The surface that the binder covers on the target, a TonB C-terminal domain-containing protein from Mesorhizobium, joins a strand (Gln58 to Tyr65) to neighboring helical segments that supply Glu70, Ala73, Lys74, Pro77, Ile78, Ala80, His81 and Lys84. It is largely apolar, with charged residues at its edges.

Target sequence: MRAVVVLGLIICAGTARASELEVLLSEKIGGCLVIPVDIATPFKVTFEVTLDKADKAQTVAVVAYEPLSESMAKAAPILAHGVKRCWPQGIKTNPVRFTFSMDE

The binder is a minibinder of 84 residues.

Starting binder, the first baseline: QNYYYLDPNKEYRILSMFVADYDDDDDDDDDFLLIMKVEDKNGEEYTVYAYYGDDITFRVTDANGNEVPLDDDLRDALYDMFAR

The predicted pose of the binder on its target:
């Protein structure tokens, strides 16, 4: 009857999804996102996405970007808006953090 | 380390930024709101609301949420970085 302790294990299962989700998002967002042509590579931007009750992207935070430059500061909000537009259906995790990178 | 200085004299720096919709009634997908926290040289924090549309407009609140006039240095830094 003390199977209620098993419910604590269910809570821990959420951690196993985080890395798989980040890879999936990088692929899906990368296929949709339009990159401003004047951004020099390589660059990285880390986003944190907060979902609304309908599981749509409500806010997209820029957590970090590299390089620390004027062009990246200009581009980061535009890329964040693109992430919001490109957000895939069916993601339930809230919030979601992922890094978008371009190497070449 | 995670953000850029807004002006060459390093009087303002970006502490955070995020994008959101600024009106549920607005159906223009190209319009959005950028919300930034910035810090002046004295450590005072301000929140900048940048409205992206046909043009960019800015509004600023202080740490208590009171609307403040855009000072000339912050206005020039914001326009130089985001309005061009």
């Amino acid at each position: 009857m003390r199977a209620v302790v098993v419910l604590g294990l269910i809570i821990c299962a959420g951690t196993a999804r985080a890395s798989e989700l980040e890879v999936l998002l990088s692929e899906k967002i990368g296929g949709c996102l339009v990159i401003p042509v004047d951004i020099a590579t390589p660059f990285k931007v880390t986003f944190e996405v907060t979902l609304d009750k309908a599981d749509k992207a409500q806010t997209v935070a820029v957590v970090a970007y590299e390089p620390l430059s004027e062009s990246m500061a200009k581009a980061a909000p535009i890329l964040a808006h693109g992430v919001k537009r490109c957000w895939p259906q069916g993601i339930k995790t809230n919030p979601v953090r992922f890094t978008f990178s371009m190497d070449e | 380390q995670n953000y850029y200085y807004l002006d060459p004299n390093k009087e303002y720096r970006i502490l955070s930024m995020f994008v959101a919709d600024y009106d549920d009634d607005d159906d223009d997908d190209d319009d959005f709101l950028l919300i930034m926290k910035v810090e002046d040289k004295n450590g005072e924090e301000y929140t900048v609301y940048a409205y992206y549309g046909d043009d960019i407009t800015f509004r600023v609140t202080d740490a208590n949420g009171n609307e403040v006039p855009l000072d000339d240095d912050l206005r020039d830094a914001l326009y130089d970085m985001f309005a061009r």

In this starting design, binder Met17 and Val19 form backbone hydrogen bonds with target Val62 and Val60, and their side chains reach the helical residues, both meeting Pro77. Binder Tyr4 covers Tyr65, Ser69 and Glu70; Phe18 lies over Thr59 and Ala61; Phe32 meets His81, Leu34 meets Pro77, and Met81 meets Ala73. Binder Asp21 forms a salt bridge with Lys84, and the backbone of Asp29 bonds to His81.

Every structure and every binding effect described here is computed, not measured in an experiment.

### Candidate 1

The mutations are Tyr3→Arg, Asp29→Phe and Asp30→Leu in binder loops, and Met81→Gln on the helix. Predicted binding is essentially unchanged, so the baseline stays. Arg3 loses Tyr3's slight contacts with Tyr65 and Leu68, and Phe29 gives up the backbone bond to His81, only grazing His81 and Arg85. Leu30 still touches His81 lightly. Gln81 trades Met81's contact with Ala73 for a side-chain hydrogen bond to the backbone of Glu70, which also gains a salt bridge from binder Arg84. These polar gains may offset the losses.

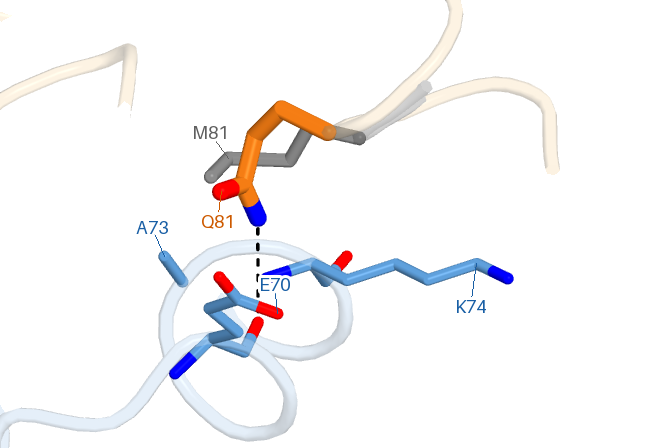
Met81→Gln, with the old side chain in gray, the new one in orange and target residues Glu70, Ala73 and Lys74 in blue. In every panel, a dashed line is a polar contact in that particular model; a bond that most other predictions lack is treated as absent in the text.

### Candidate 2

Here the mutations are Tyr4→Phe in a loop, Met17→Ser on strand 2 and Leu34→Phe on strand 3. The result is a poorer predicted binder, and the baseline is kept. Phe4 loses all of Tyr4's contacts. Ser17 keeps the backbone pairing with Val62 and adds a side-chain hydrogen bond to that residue's backbone, but no longer covers Val62 and Pro77. Phe34 still meets Pro77, while binder Asn2 and Tyr52 gain contacts with Tyr65 and Pro77. The lost apolar cover probably outweighs these gains, though the three mutations cannot be separated.

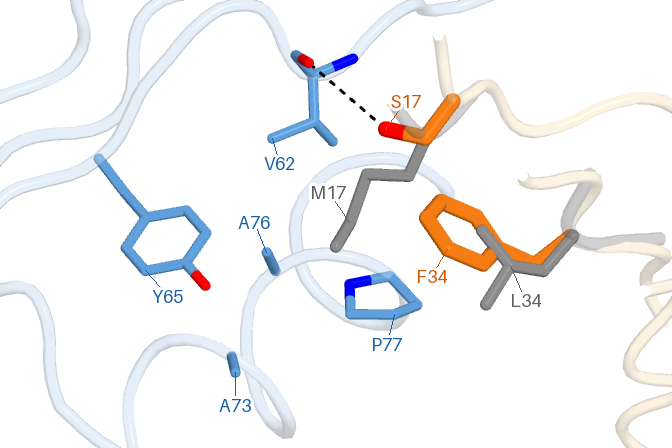
Met17→Ser and Leu34→Phe beside target residues Val62, Tyr65, Ala73, Ala76 and Pro77.

### Candidate 3

Asp21→Glu and Asp29→Gly alter two loops, and Phe32→Tyr alters strand 3. Together they are predicted to weaken binding greatly, so nothing is carried forward. In the baseline, these positions supply the salt bridge to Lys84, the backbone bond to His81 and an aromatic contact with His81. The model finds no reliable placement for the changed binder, so the new contacts cannot be read. Glu21 keeps the negative charge and Tyr32 keeps the aromatic ring; the contacts do not show which mutation is responsible.

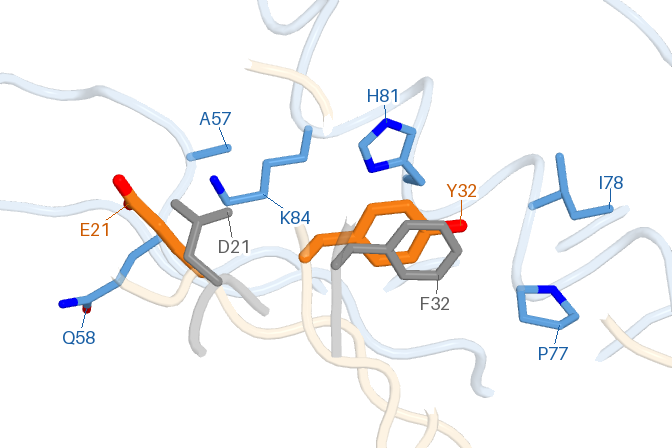
Phe32→Tyr and Asp21→Glu near target residues Ala57, Gln58, Pro77, Ile78, His81 and Lys84.

### Candidate 4

This candidate combines Tyr4→Arg and Asp29→Glu in loops with Val19→Glu on strand 2 and Tyr52→Gln on strand 4. Predicted binding is much weaker, and the baseline is retained. Val19 had paired with Val60 through its backbone while its side chain met Pro77 and Ala80. Tyr4 had covered Tyr65, Ser69 and Glu70, Asp29 had bonded to His81, and Tyr52 had only grazed Pro77. The prediction gives no dependable new pose. A charged Glu19 is likely a poor match for the apolar Pro77 and Ala80, but its share of the loss is not isolated.

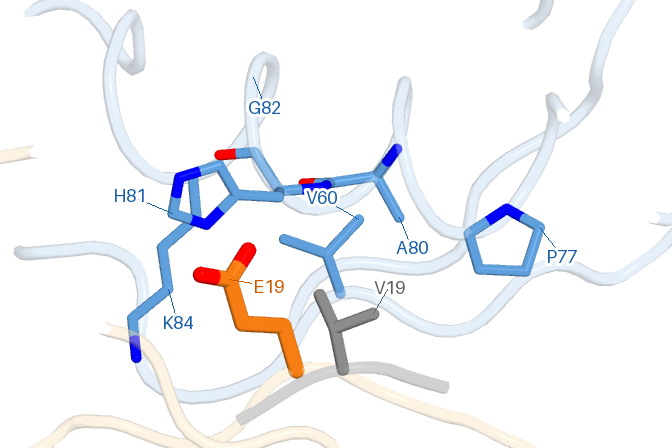
Val19→Glu facing target residues Val60, Pro77, Ala80, His81, Gly82 and Lys84.

### Candidate 5

The mutations are Asp21→Ile and Arg84→Lys in loops and Phe32→Gly on strand 3. This is a far poorer predicted binder than the baseline, which remains in place. The binder shifts on the target. Ile21 loses the salt bridge to Lys84 but pairs with the backbone of Val60 and meets Ala80 and His81. Gly32 and Lys84 of the binder make no lasting contact. Met17 loses its pairing with Val62 and moves to Tyr65 and Ala73, Ile14 reaches Leu68, and Tyr4 leaves Tyr65. Glycine has no side chain to replace Phe32's aromatic surface, which may contribute to the shift.

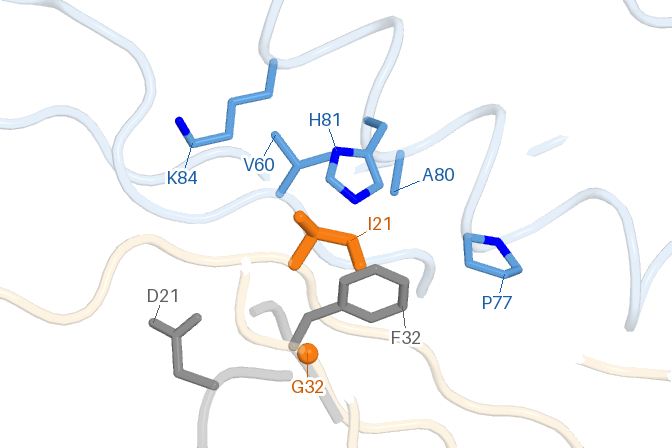
Asp21→Ile and Phe32→Gly near target residues Val60, Pro77, Ala80, His81 and Lys84, with the old binder laid onto the new pose.

### Candidate 6

Asn2→Leu and Asp21→Glu are loop mutations, Phe32→His is on strand 3 and Met81→Tyr is on the helix. The set is predicted to bind far more weakly, leaving the baseline as it was. Asn2 had made only slight contact with Val63 and Leu68, whereas Asp21, Phe32 and Met81 had engaged Lys84, His81 and Ala73. With no trustworthy pose for the new binder, the cause stays open. Glu21 again preserves the charge, so loss of charge at that position cannot be the explanation.

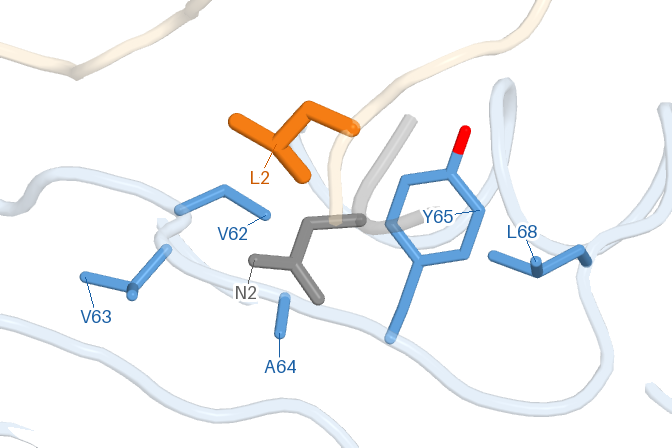
Asn2→Leu beside target residues Val62, Val63, Ala64, Tyr65 and Leu68.

### Candidate 7

The four mutations are Asp21→Phe in a loop, Phe32→Lys and Leu34→Val on strand 3, and Tyr52→Leu on strand 4. Predicted binding is sharply reduced, and the baseline does not change. Asp21 had bridged to Lys84, Phe32 had met His81, and Leu34 had met Pro77, with Tyr52 just reaching the same proline. The new arrangement is too uncertain to interpret. Phe21 cannot form the salt bridge, and Lys32 replaces an aromatic ring with a charged chain; either could plausibly hurt.

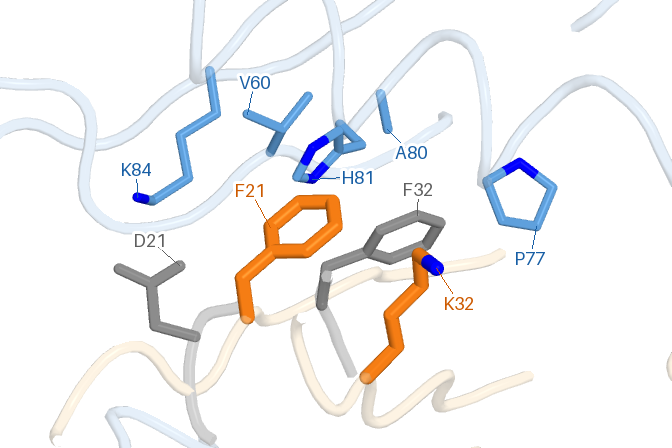
Asp21→Phe and Phe32→Lys near target residues Val60, Pro77, Ala80, His81 and Lys84.

### Candidate 8

Asn2→Tyr and Asp21→Glu change loops, Met17→Tyr changes strand 2 and Leu34→Glu changes strand 3. Binding is predicted to be much weaker, so the baseline carries on. Met17 had paired with Val62 and covered Val62 and Pro77, and Leu34 had also met Pro77. No new contact can be assigned with confidence. Glu34 places a charge where an apolar side chain had faced proline, a plausible but unisolated cost.

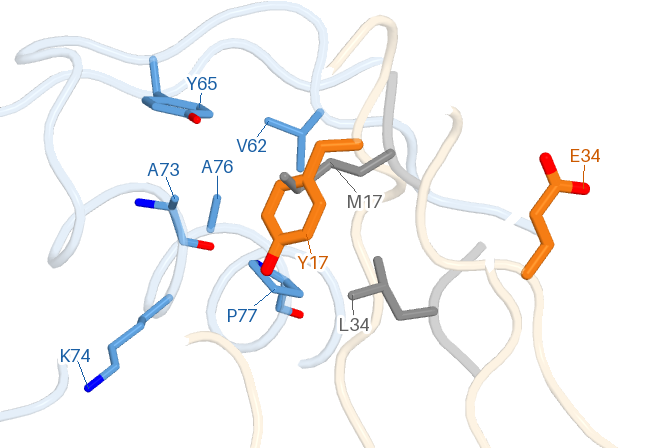
Met17→Tyr and Leu34→Glu near target residues Val62, Tyr65, Ala73, Lys74, Ala76 and Pro77, with the variant laid onto the earlier design's pose.

### Candidate 9

The mutations are Asn2→Pro and Tyr4→Ala in a loop, Phe18→Lys on strand 2 and Leu34→Asp on strand 3. The outcome is a much poorer predicted binder, and the baseline stands. Tyr4 had covered Tyr65, Ser69 and Glu70, Phe18 had lain over Thr59 and Ala61, and Leu34 had met Pro77. The replacements have no clear placement. Ala4 is too small to restore Tyr4's broad cover, which may matter, but the group does not reveal whether Lys18 helps or harms.

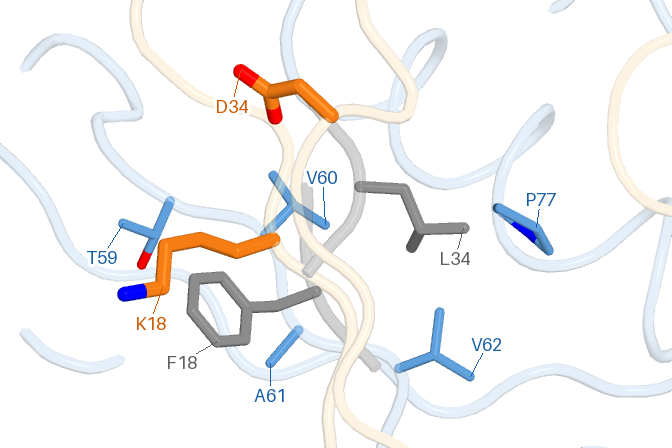
Phe18→Lys and Leu34→Asp near target residues Thr59, Val60, Ala61, Val62 and Pro77.

### Candidate 10

Asn9→Ile is on strand 1, Phe18→Lys on strand 2 and Met81→Val on the helix. Predicted binding is improved, and this candidate becomes the new baseline with all three mutations. Position 9 touches nothing on the target before or after. Lys18 keeps the contact with Ala61 but loses the one with Thr59, and Val81 exchanges Ala73 for Glu70. The contacts do not clearly explain the gain, although they show that Lys18 is tolerated in this setting.

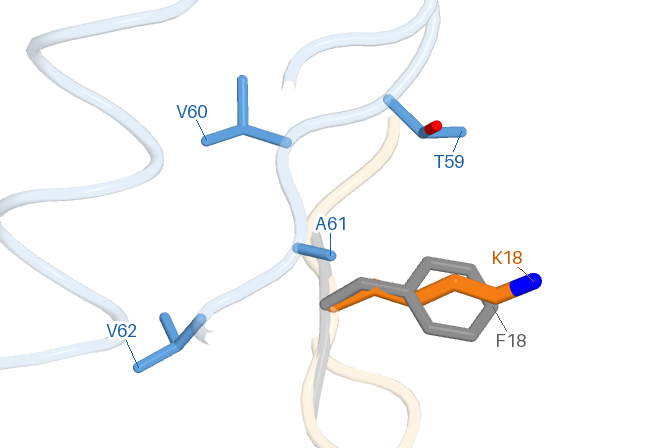
Phe18→Lys beside target residues Thr59, Val60, Ala61 and Val62.

### Candidate 11

Three loop mutations are made to the new baseline: Lys10→Glu, Asp28→Leu and Arg84→Phe. They are predicted to weaken binding severely and are not kept. Positions 10 and 28 lie away from the target both before and after. At position 84, the arginine's backbone hydrogen bond to Lys74 is lost, and the new phenylalanine lies against Ile78 instead. The added apolar contact evidently does not compensate in the prediction, but the size of the drop is not explained by contacts alone.

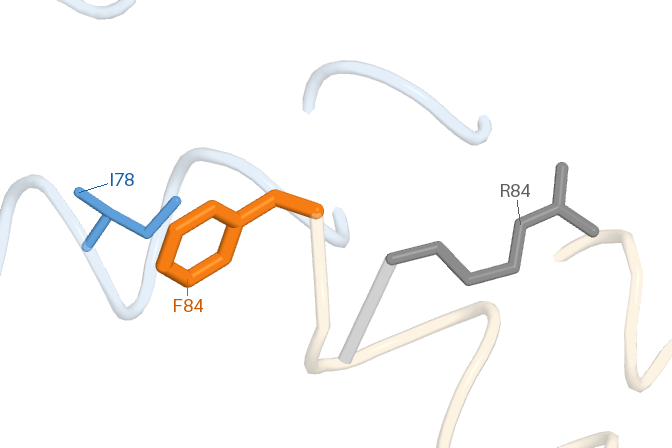
Arg84→Phe beside target residue Ile78, with the old binder laid onto the new pose.

### Candidate 12

The mutations are Asp7→Leu and Pro8→Glu on strand 1, Leu34→Asn on strand 3 and Tyr46→Leu on strand 4. This candidate is predicted to bind more tightly, and all four mutations enter the baseline. Asp7 had made no contact, whereas Leu7 lies against Glu70 and Ala73. Asn34 keeps the contact with Pro77, and Lys18 now also reaches Thr59. Positions 8 and 46 remain clear of the target. Leu7's added apolar surface beside Ala73 is a likely contributor, though not an isolated one.

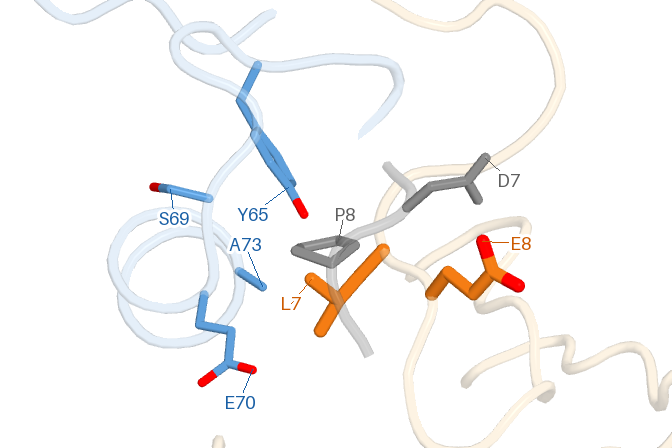
Asp7→Leu and Pro8→Glu near target residues Tyr65, Ser69, Glu70 and Ala73.

### Candidate 13

Val19→Ile is on strand 2, Asp21→Ser and Asp30→Glu are in loops, and Phe82→Ser is on the helix. Predicted binding is far weaker than that of the baseline, which is retained. Ile19 preserves the pairing with Val60 and the contacts with Pro77, Ala80 and His81. Ser21 replaces the salt bridge to Lys84 with a hydrogen bond, and Glu30 still only skims His81. Ser82 loses Phe82's contacts with Lys74 and Pro77, and Arg84 loses its backbone bond to Lys74. Small, polar Ser82 probably cannot replace the aromatic surface.

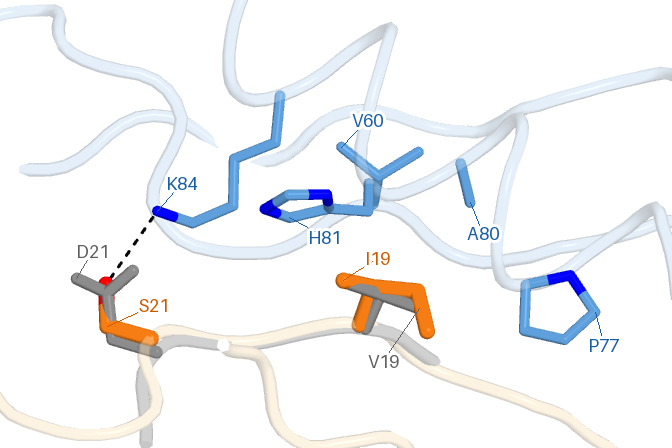
Val19→Ile and Asp21→Ser near target residues Val60, Pro77, Ala80, His81 and Lys84.

### Candidate 14

The mutations are Tyr4→Pro, Lys10→Gly and Asp71→Pro in loops, plus Ala20→Lys on strand 2. Predicted binding is about the same, and the baseline is not replaced. In this baseline, Tyr4 no longer holds a contact with the target, so Pro4 gives none up; positions 10 and 71 are also free. Lys20 makes the same slight contacts with Gln58, Thr59 and Lys84 as Ala20 did. The unchanged contacts fit the unchanged prediction.

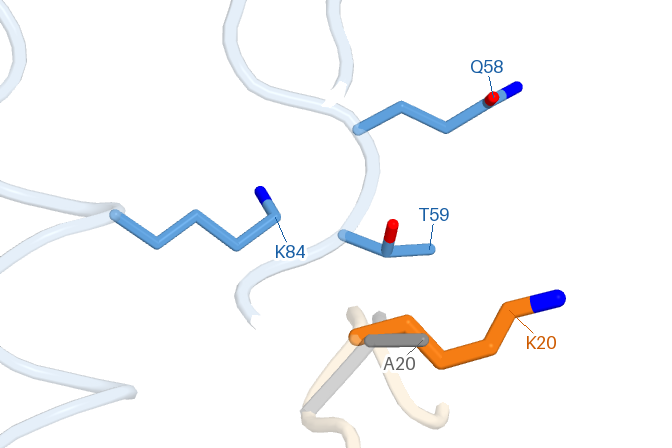
Ala20→Lys near target residues Gln58, Thr59 and Lys84.

### Candidate 15

Leu7→Ala on strand 1, Asn34→Leu on strand 3, and Val81→Ala and Phe82→Tyr on the helix make up this set. It is a far poorer predicted binder, and the baseline holds. Ala7 only skims Tyr65 and Ala73, and Ala81 drops Glu70 for a slight touch on Lys74. Leu34 still meets Pro77, and Tyr82 still meets Lys74 and Pro77. Elsewhere, Lys18 loses Thr59 and Phe32 loses Pro77. The smaller side chains at 7 and 81 likely leave part of the helical surface uncovered.

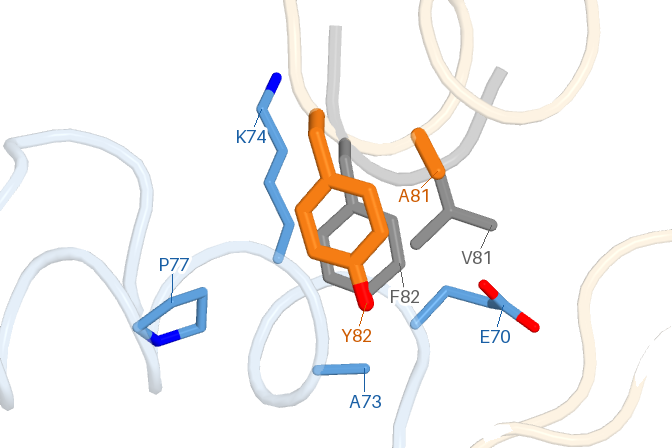
Phe82→Tyr and Val81→Ala near target residues Glu70, Ala73, Lys74 and Pro77.

### Candidate 16

The mutations are Leu6→Ala on strand 1, Tyr52→Phe on strand 4, and Val81→Leu and Phe82→Leu on the helix. Predicted binding is greatly reduced, so the baseline is unaltered. Ala6 loses both the backbone hydrogen bond and the side-chain contact that Leu6 makes with Tyr65. Phe52 gains Ile78, Leu81 moves from Glu70 to Lys74, and Leu82 retains only a faint contact with Pro77. Met17 also loses Ala73, and Lys18 loses Thr59. Lost apolar cover at positions 6 and 82 is a reasonable, though shared, explanation.

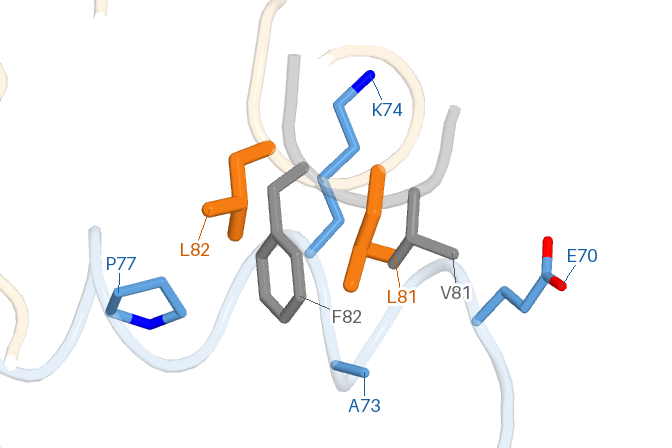
Val81→Leu and Phe82→Leu near target residues Glu70, Ala73, Lys74 and Pro77.

### Candidate 17

Asn2→Tyr is in a loop, Val19→Gln on strand 2, Phe32→Leu on strand 3 and Phe82→Asp on the helix. The combination is predicted to bind far more weakly and is not carried forward. Asn2 had barely reached Leu68, but Val19 had paired with Val60 and met Pro77, Ala80 and His81; Phe32 had covered Pro77 and His81, and Phe82 had covered Lys74 and Pro77. The model offers no reliable new pose. Polar Gln19 and charged Asp82 both suit this apolar surface poorly, which may account for some of the loss.

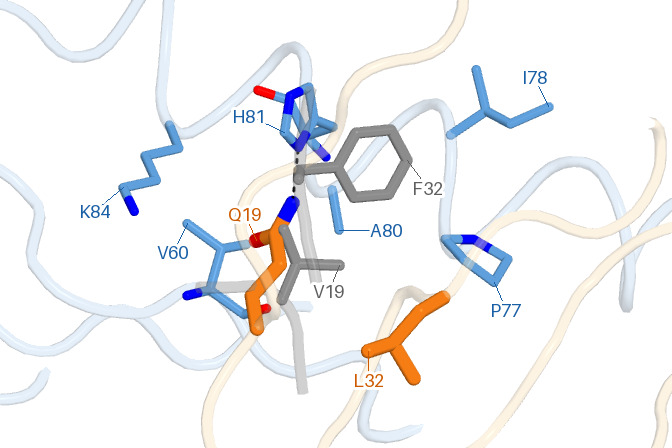
Val19→Gln and Phe32→Leu near target residues Val60, Pro77, Ile78, Ala80, His81 and Lys84.

### The best design and what the target wants

Candidate 12 is the best design overall, and its predicted binding is far stronger than that of the starting binder.

Best binder sequence: QNYYYLLEIKEYRILSMKVADYDDDDDDDDDFLNIMKVEDKNGEELTVYAYYGDDITFRVTDANGNEVPLDDDLRDALYDVFAR

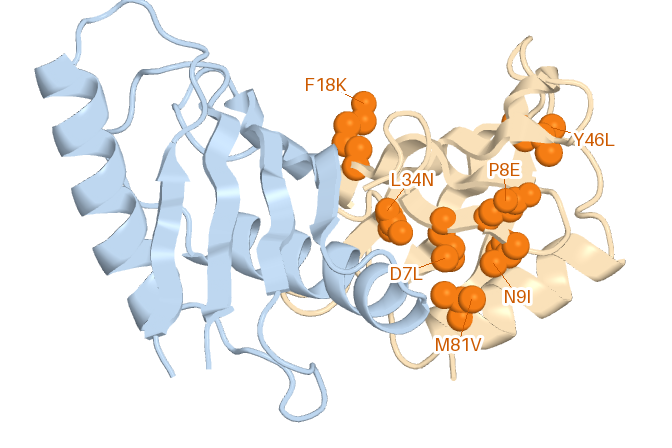
The whole complex, with the target in pale blue, the binder in pale orange and the side chains that differ from the start shown as orange spheres.

The predictions favor a binder strand whose backbone pairs with target Val60 and Val62, with apolar side chains at positions 17 and 19 facing Pro77 and its helical neighbors. Serine or tyrosine at 17, and glutamate or glutamine at 19, appear only in weaker sets. Isoleucine at 19 keeps every contact, so its own effect is unresolved.

Phenylalanine is favored at positions 32 and 82, where it covers Pro77 together with His81 or Lys74; every set replacing either one is predicted to be much weaker. Leucine at 6 and 7 and valine at 81 suit the area around Tyr65, Glu70 and Ala73. Lysine at 18 is compatible with Thr59 and Ala61, and asparagine at 34 can still meet Pro77, while acidic residues at 34 occur only in much weaker sets.

At the edge, Asp21 is best kept opposite Lys84: even glutamate there appears only in poor sets, though never alone. Arg84 is also worth keeping for its backbone bond to Lys74. The main things to avoid are trimming the apolar cover or placing charge against Pro77 and Ala80. Because the mutations were tested in groups, these remain predicted preferences rather than proven effects of single residues.